Student: A proline lies in a loop beside a cysteine, at an otherwise largely helical site on a DUF3795 domain-containing protein from a Candidatus Bathyarchaeota archaeon. That protein is our target, and the binder is a nanobody, numbered sequentially along its chain.

Target: MADMDHSLLAPCGILCTLCVAYQGYTMKGTQRKHKCTGCRDYNKNCAFLKRDCEKLKENLVDYCIECIDFPCENLMRIDKRYREKYETSLIENLCEIQKIGATQFIEKQLERYKCPNCRETICMHTVKCYNCGYQLQS

Starting nanobody: QVQLVETGGGLVQPGGSLKLSCAASGSVSSIIYMGWYRQAPGKQRELVATMTKRGNYYSEDSVKGRFTISRDNAKNTVYLQMNSLKPEDTAVYYCNALVQLGGPDWYWGQGTQVTVSS

This is the structural model for those sequences.
């Protein structure tokens, strides 16, 4: 409730609690032996921008929108993929975080992805609730 | 507020070239990037290319090598040089901008028709 973990709001604007790897699964639905612990934690499974970006590796910026090169070519490429596959714009998320702050952004994201059956969090990548098995139609 | 005005569309034969221009006015300092989308009849609007003031850019694979996005920062204008045009490039081409004025807003031009036909 008031005890939100802002460390799960990734530098790219994705809330990691919505991510399939954080929830402990693969895109094919198999359970991972080791869950992702979030992008800001050192975790190979969820560090694609961090792997390719020295500023993120060195913690020189908290969010990509703070970078002088924002939006960089890598971010624009990933943003296009997310807009097409997951109805989410990383660049728009970053702009919204800047406008309303991390706390209110996280609240909006959790409400958007609230499972209608059990009220837990639906995975943004698979649109499935792993708590109760609810599946949104594509 | 941002206004976008496209020019440069027209009819051209396959293999020909066109150069589109889009001039931005208004709150131009708040523009995150500008670019080009296109929409063919019966199709969804698709991204063609985008560019920031610093020169970071993205272009769709289907147009790489044929289309070049560029900009003139002094005029707040982006260009799309379209070479080796094919009939499948026929579409309405829209300039767009993503603008940060306290939150993200998308602005669109009126569109310019590009027709590639023999």
């Amino acid at each position: 409730m008031a005890d939100m973990d802002h460390s799960l709001l990734a530098p790219c604007g994705i809330l990691c609690t919505l991510c399939v790897a954080y929830q402990g699964y693969t895109m094919k639905g198999t359970q991972r032996k080791h869950k992702c612990t979030g992008c800001r934690d050192y975790n190979k499974n969820c560090a694609f921008l961090k792997r390719d970006c020295e500023k993120l590796k060195e913690n020189l910026v908290d969010y990509c929108i703070e970078c002088i090169d924002f939006p960089c070519e890598n971010l624009m490429r990933i943003d296009k993929r997310y807009r097409e596959k997951y109805e989410t714009s990383l660049i728009e998320n970053l702009c919204e975080i800047q406008k309303i702050g991390a706390t209110q952004f996280i609240e909006k994201q959790l409400e958007r992805y609230k499972c209608p059956n059990c009220r837990e969090t639906i995975c943004m990548h698979t649109v499935k609730c792993y708590n109760c098995g609810y599946q949104l139609q594509s | 507020q941002v206004q976008l005005v496209e020019t440069g569309g027209g009819l051209v034969q396959p293999g020909g070239s066109l150069k589109l221009s889009c001039a931005a006015s208004g709150s131009v300092s708040s523009i995150i990037y500008m670019g080009w989308y296109r929409q063919a009849p019966g199709k969804q609007r698709e991204l063609v290319a985008t560019m920031t003031k610093r020169g970071n850019y993205y272009s769709e694979d289907s147009v790489k090598g044929r289309f070049t996005i560029s900009r003139d920062n002094a005029k707040n204008t982006v260009y799309l040089q379209m070479n080796s045009l094919k009939p499948e490039d026929t579409a309405v081409y829209y300039c767009n901008a993503l603008v940060q004025l306290g939150g993200p807003d998308w602005y669109w031009g009126q569109g310019t028709q590009v027709t590639v036909s023999s």

Tutor: All the structures and binding effects we discuss are inferred by computation, not observed. Each trial is compared with the working design, the best so far.

Student: The binder's T50, in CDR2, only grazes target M76. Would T50W leave binding unaffected?

Tutor: No, predicted binding drops sharply, and no reliable pose emerges. There is probably too little room for tryptophan's large rings.

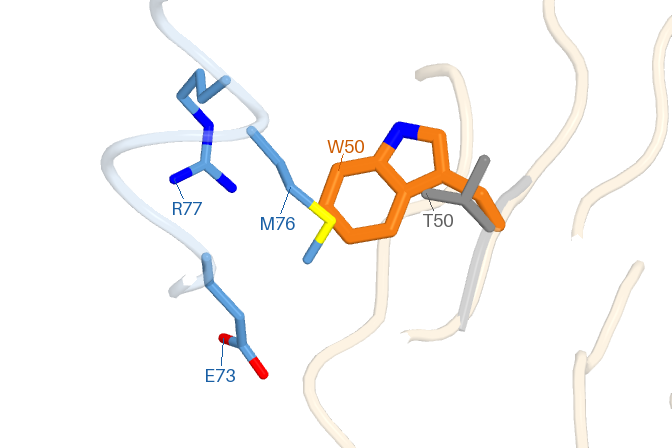
T50W overlaid on the earlier pose near E73, M76 and R77, with the old side chain gray, the new one orange and target residues blue. Dashes in these pictures mark polar contacts in a single prediction; the text follows the consensus of the predictions, so the two can differ.

Student: Binder Y58, also in CDR2, rests against target R77 and K80. Does binding survive Y58R intact?

Tutor: No, it is predicted to weaken greatly, with the docking uncertain. Arginine likely brings a repelling charge to that positive patch.

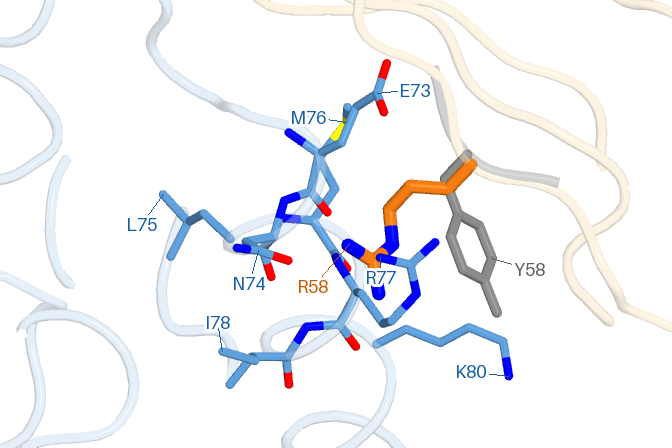
Y58R overlaid on the earlier pose, with target M76, R77 and K80.

Student: W106, in the binder's CDR3, hydrogen-bonds to target E92. Claim: W106Y makes a better binder. Agree or disagree?

Tutor: Agree, it is predicted to bind better, and it becomes the working design. Tyrosine keeps a hydrogen bond to E92 and also packs against it. The smaller ring may fit more snugly while its hydroxyl suits the carboxylate.

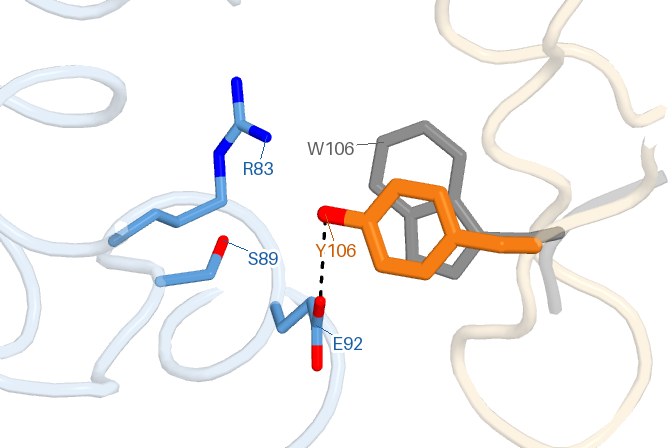
W106Y beside target R83, S89 and E92.

Student: Binder I32, in CDR1, leans on target P71. Can I32D be regarded as beneficial?

Tutor: No, it is computed to be very detrimental, leaving no trustworthy pose. Proline's nonpolar ring presumably offers nothing to repay stripping water from a charged aspartate.

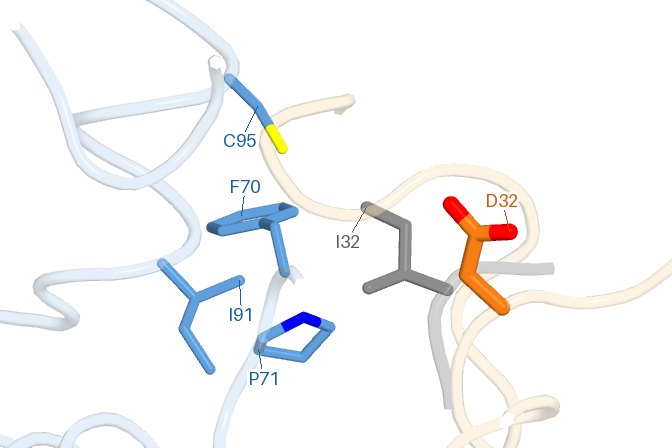
I32D overlaid on the earlier pose, with target F70, P71, I91 and C95.

Student: Binder T52, in CDR2, packs against target P71 and M76. Would T52S leave binding unaffected?

Tutor: Yes, the prediction is essentially unchanged, and we keep threonine. Serine still touches P71, but both it and binder Y58 lose contact with M76. That packing seems dispensable.

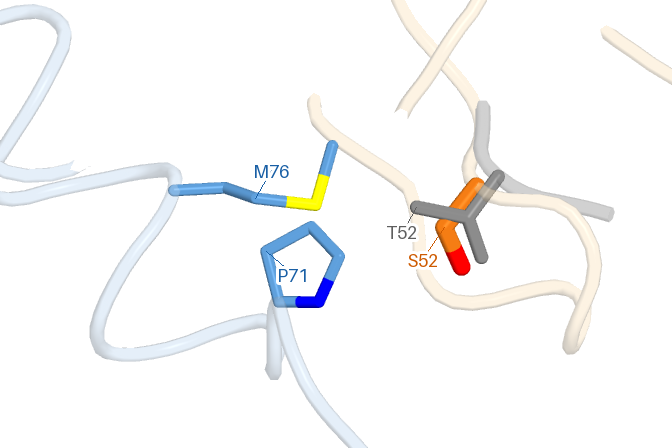
T52S beside target P71 and M76.

Student: Q100, in the binder's CDR3, touches target C95 and hydrogen-bonds to its backbone. Does binding survive Q100N intact?

Tutor: Yes, and predicted binding improves greatly, so the working design is now W106Y/Q100N. Asparagine still packs on C95 but gives up the hydrogen bond. Elsewhere, binder I32 reaches target I91, and binder Y58 gains a hydrogen bond to K80 while leaving M76. Perhaps the shorter side chain lets the whole nanobody settle more favorably.

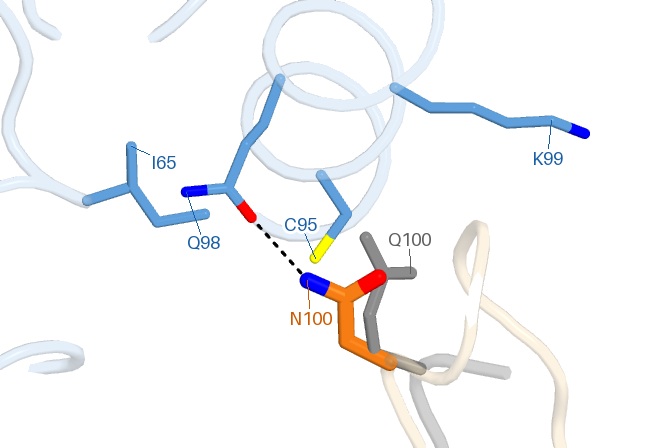
Q100N among target I65, C95, Q98 and K99.

Student: Binder L98, in CDR3, sits against target I91. Claim: L98R makes a better binder. Agree or disagree?

Tutor: Disagree; it is predicted to bind far worse and has no convincing placement. A long, charged side chain probably suits neither the greasy I91 nor the target's nearby positive R83.

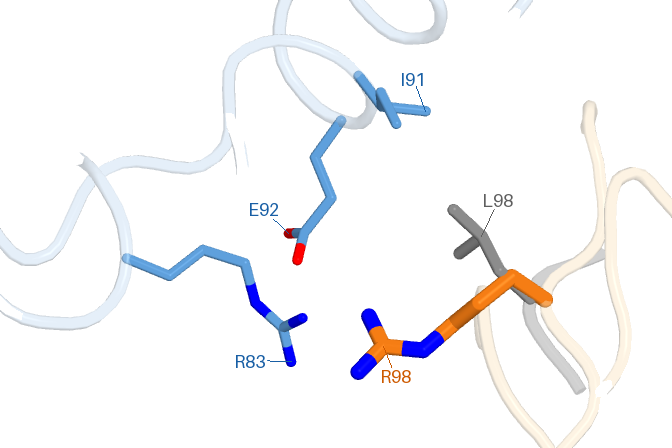
L98R overlaid on the earlier pose, with target R83, I91 and E92.

Student: In the working design, Y33 of CDR1 also contacts target I91. Can Y33V be regarded as beneficial?

Tutor: No, the predicted harm is large, and the docking becomes unreliable. Valine is nonpolar, but likely too short to fill the space the ring occupies.

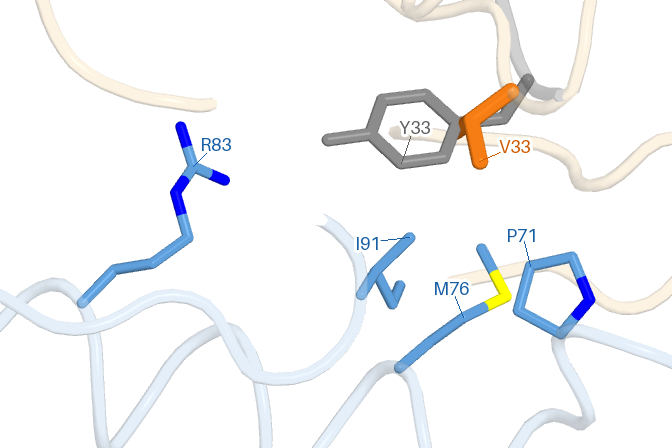
Y33V overlaid on the earlier pose, with target P71, M76, R83 and I91.

Student: Binder I32 now touches both P71 and I91 on the target. Would I32T leave binding unaffected?

Tutor: No, computed binding falls steeply, without a dependable pose. Threonine branches like isoleucine, but its hydroxyl may be unwelcome between these nonpolar partners.

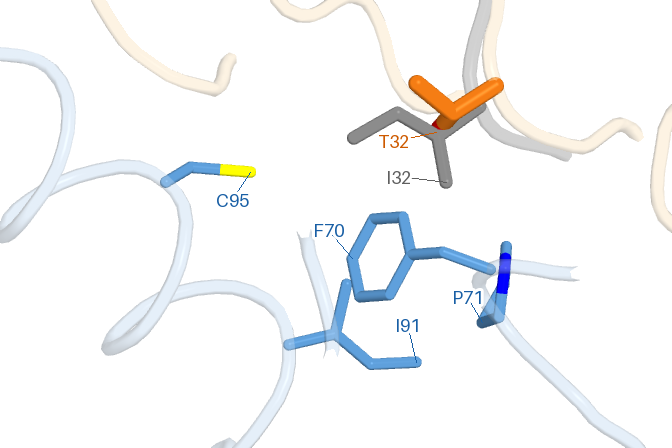
I32T overlaid on the earlier pose, with target F70, P71, I91 and C95.

Student: Binder Y57, in CDR2, packs against target E73 and hydrogen-bonds to it through its own backbone. Does binding survive Y57I intact?

Tutor: No, it weakens greatly in the prediction. The backbone hydrogen bond remains, but the packing disappears. This suggests that the ring's contact with E73 matters, and that a branched side chain cannot stand in for it.

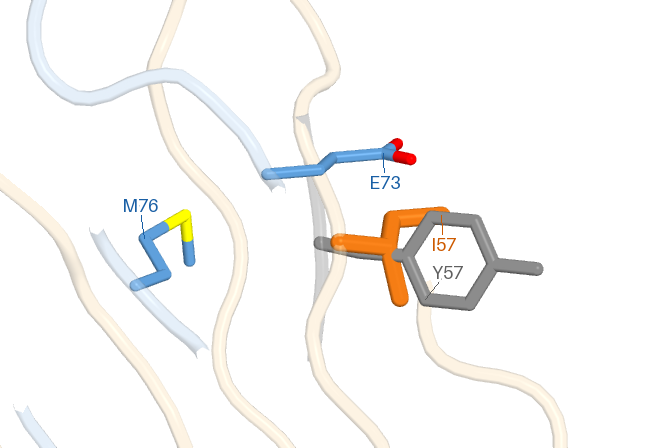
Y57I beside target E73 and M76.

Student: Back to binder L98 and its contact with target I91. Claim: L98G makes a better binder. Agree or disagree?

Tutor: Disagree; expected binding is far worse, and the pose is in doubt. Glycine removes the side chain and may loosen the loop. Taken with the arginine result, this points to a need for nonpolar bulk.

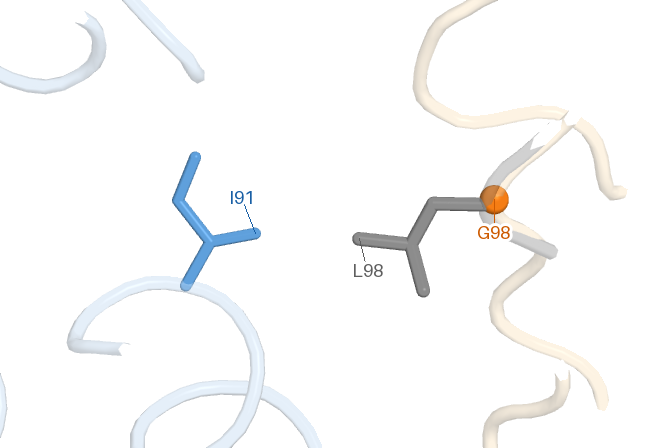
L98G overlaid on the earlier pose, with target I91.

Student: Binder Y106 packs against target E92 and hydrogen-bonds to it. Can Y106D be regarded as beneficial?

Tutor: No, it is predicted to be highly detrimental, with no credible docking. Aspartate lacks the ring and hydrogen-bond donor that tryptophan and tyrosine share, and it likely repels E92.

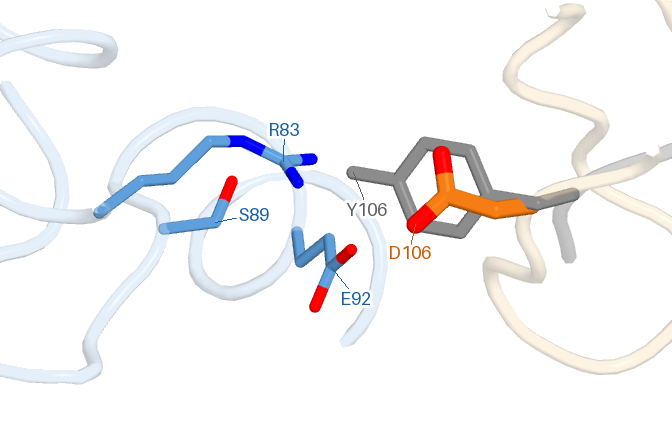
Y106D with target R83, S89 and E92.

Student: Take binder I32 again, against target P71 and I91. Would I32V leave binding unaffected?

Tutor: Yes, predicted binding is about the same, and isoleucine stays. Valine keeps P71 and loses I91, so that extra reach seems optional. Valine and threonine have nearly the same shape, which points to polarity as threonine's problem.

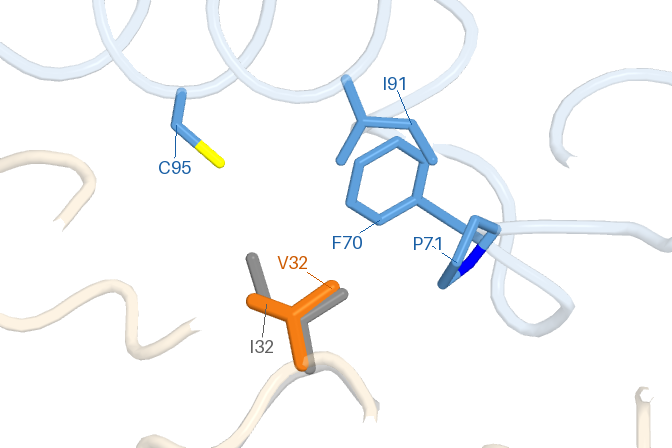
I32V among target F70, P71, I91 and C95.

Student: P104, in the binder's CDR3, lies against target E92 and C95. Does binding survive P104Q intact?

Tutor: No, modelled binding is much weaker, and no firm pose is found. Proline probably both shapes the loop and presents a compact surface to the helix, jobs a flexible glutamine would do poorly.

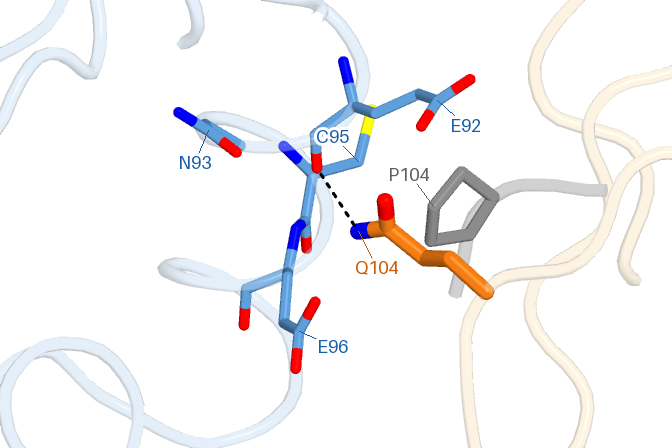
P104Q with target E92, N93, C95 and E96.

Student: Binder N100 packs on target C95. Claim: N100L makes a better binder. Agree or disagree?

Tutor: Disagree; it is computed to bind far worse, with its placement unresolved. Leucine might seem a good partner for cysteine, and the contacts don't explain the loss. Both asparagine and glutamine fare better, so a polar amide may matter.

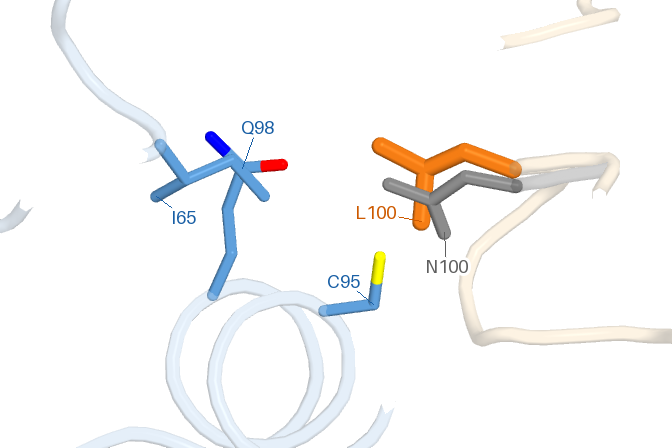
N100L with target I65, C95 and Q98.

Student: At binder I32, which contacts target P71 and I91, can I32P be regarded as beneficial?

Tutor: No, the prediction is far worse and gives no secure pose. Proline is nonpolar, like the tolerated valine, but it restricts the backbone and lacks an amide hydrogen, so it may distort CDR1.

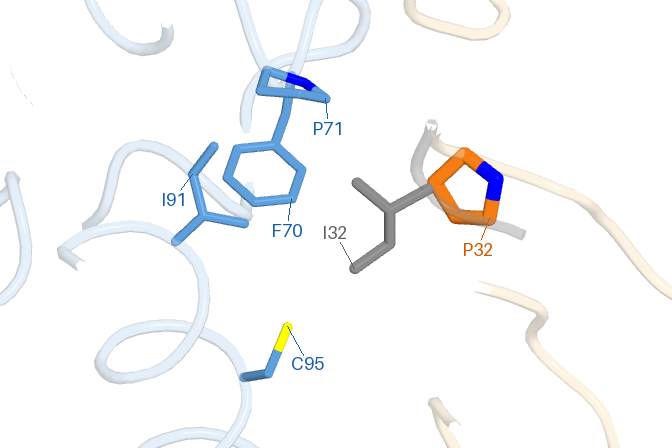
I32P overlaid on the earlier pose, with target F70, P71, I91 and C95.

Student: Which design comes out best overall?

Tutor: The one carrying W106Y/Q100N. It is predicted to bind far better than the starting nanobody, and its modelled interface is confident.

Final nanobody: QVQLVETGGGLVQPGGSLKLSCAASGSVSSIIYMGWYRQAPGKQRELVATMTKRGNYYSEDSVKGRFTISRDNAKNTVYLQMNSLKPEDTAVYYCNALVNLGGPDYYWGQGTQVTVSS

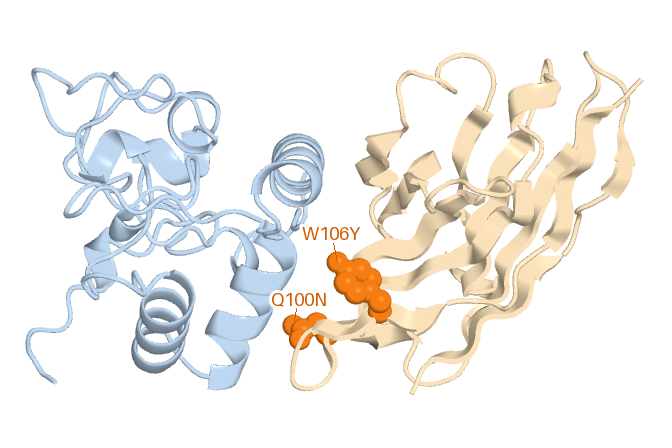
The whole final complex, with the target pale blue, the binder pale orange and the side chains that differ from the start as orange spheres.

Student: So what does this target want from a binder?

Tutor: The predictions favor nonpolar cover over target P71 and I91: isoleucine or valine at binder position 32, tyrosine at 33 and leucine at 98. Along the helix bearing target E92 and C95, they favor a short amide at binder position 100, proline at 104 and an aromatic hydrogen-bond donor at 106, with tyrosine ahead of tryptophan. In CDR2, they favor tyrosines at 57 and 58, against target E73 and the R77 and K80 patch, while 52 accepts threonine or serine.

The model also shows salt bridges from binder R54 to target D69 and from binder E60 to target K80, and hydrogen bonds from binder Y37 to target R83 and from binder N56 to the loop around P71. No mutation tests their importance.

The predictions argue against great bulk at binder position 50, polar side chains or proline at 32, arginine at 58 or 98, aspartate at 106, leucine at 100 and glutamine at 104. They also disfavor cutting down the side chains at 33, 57 and 98.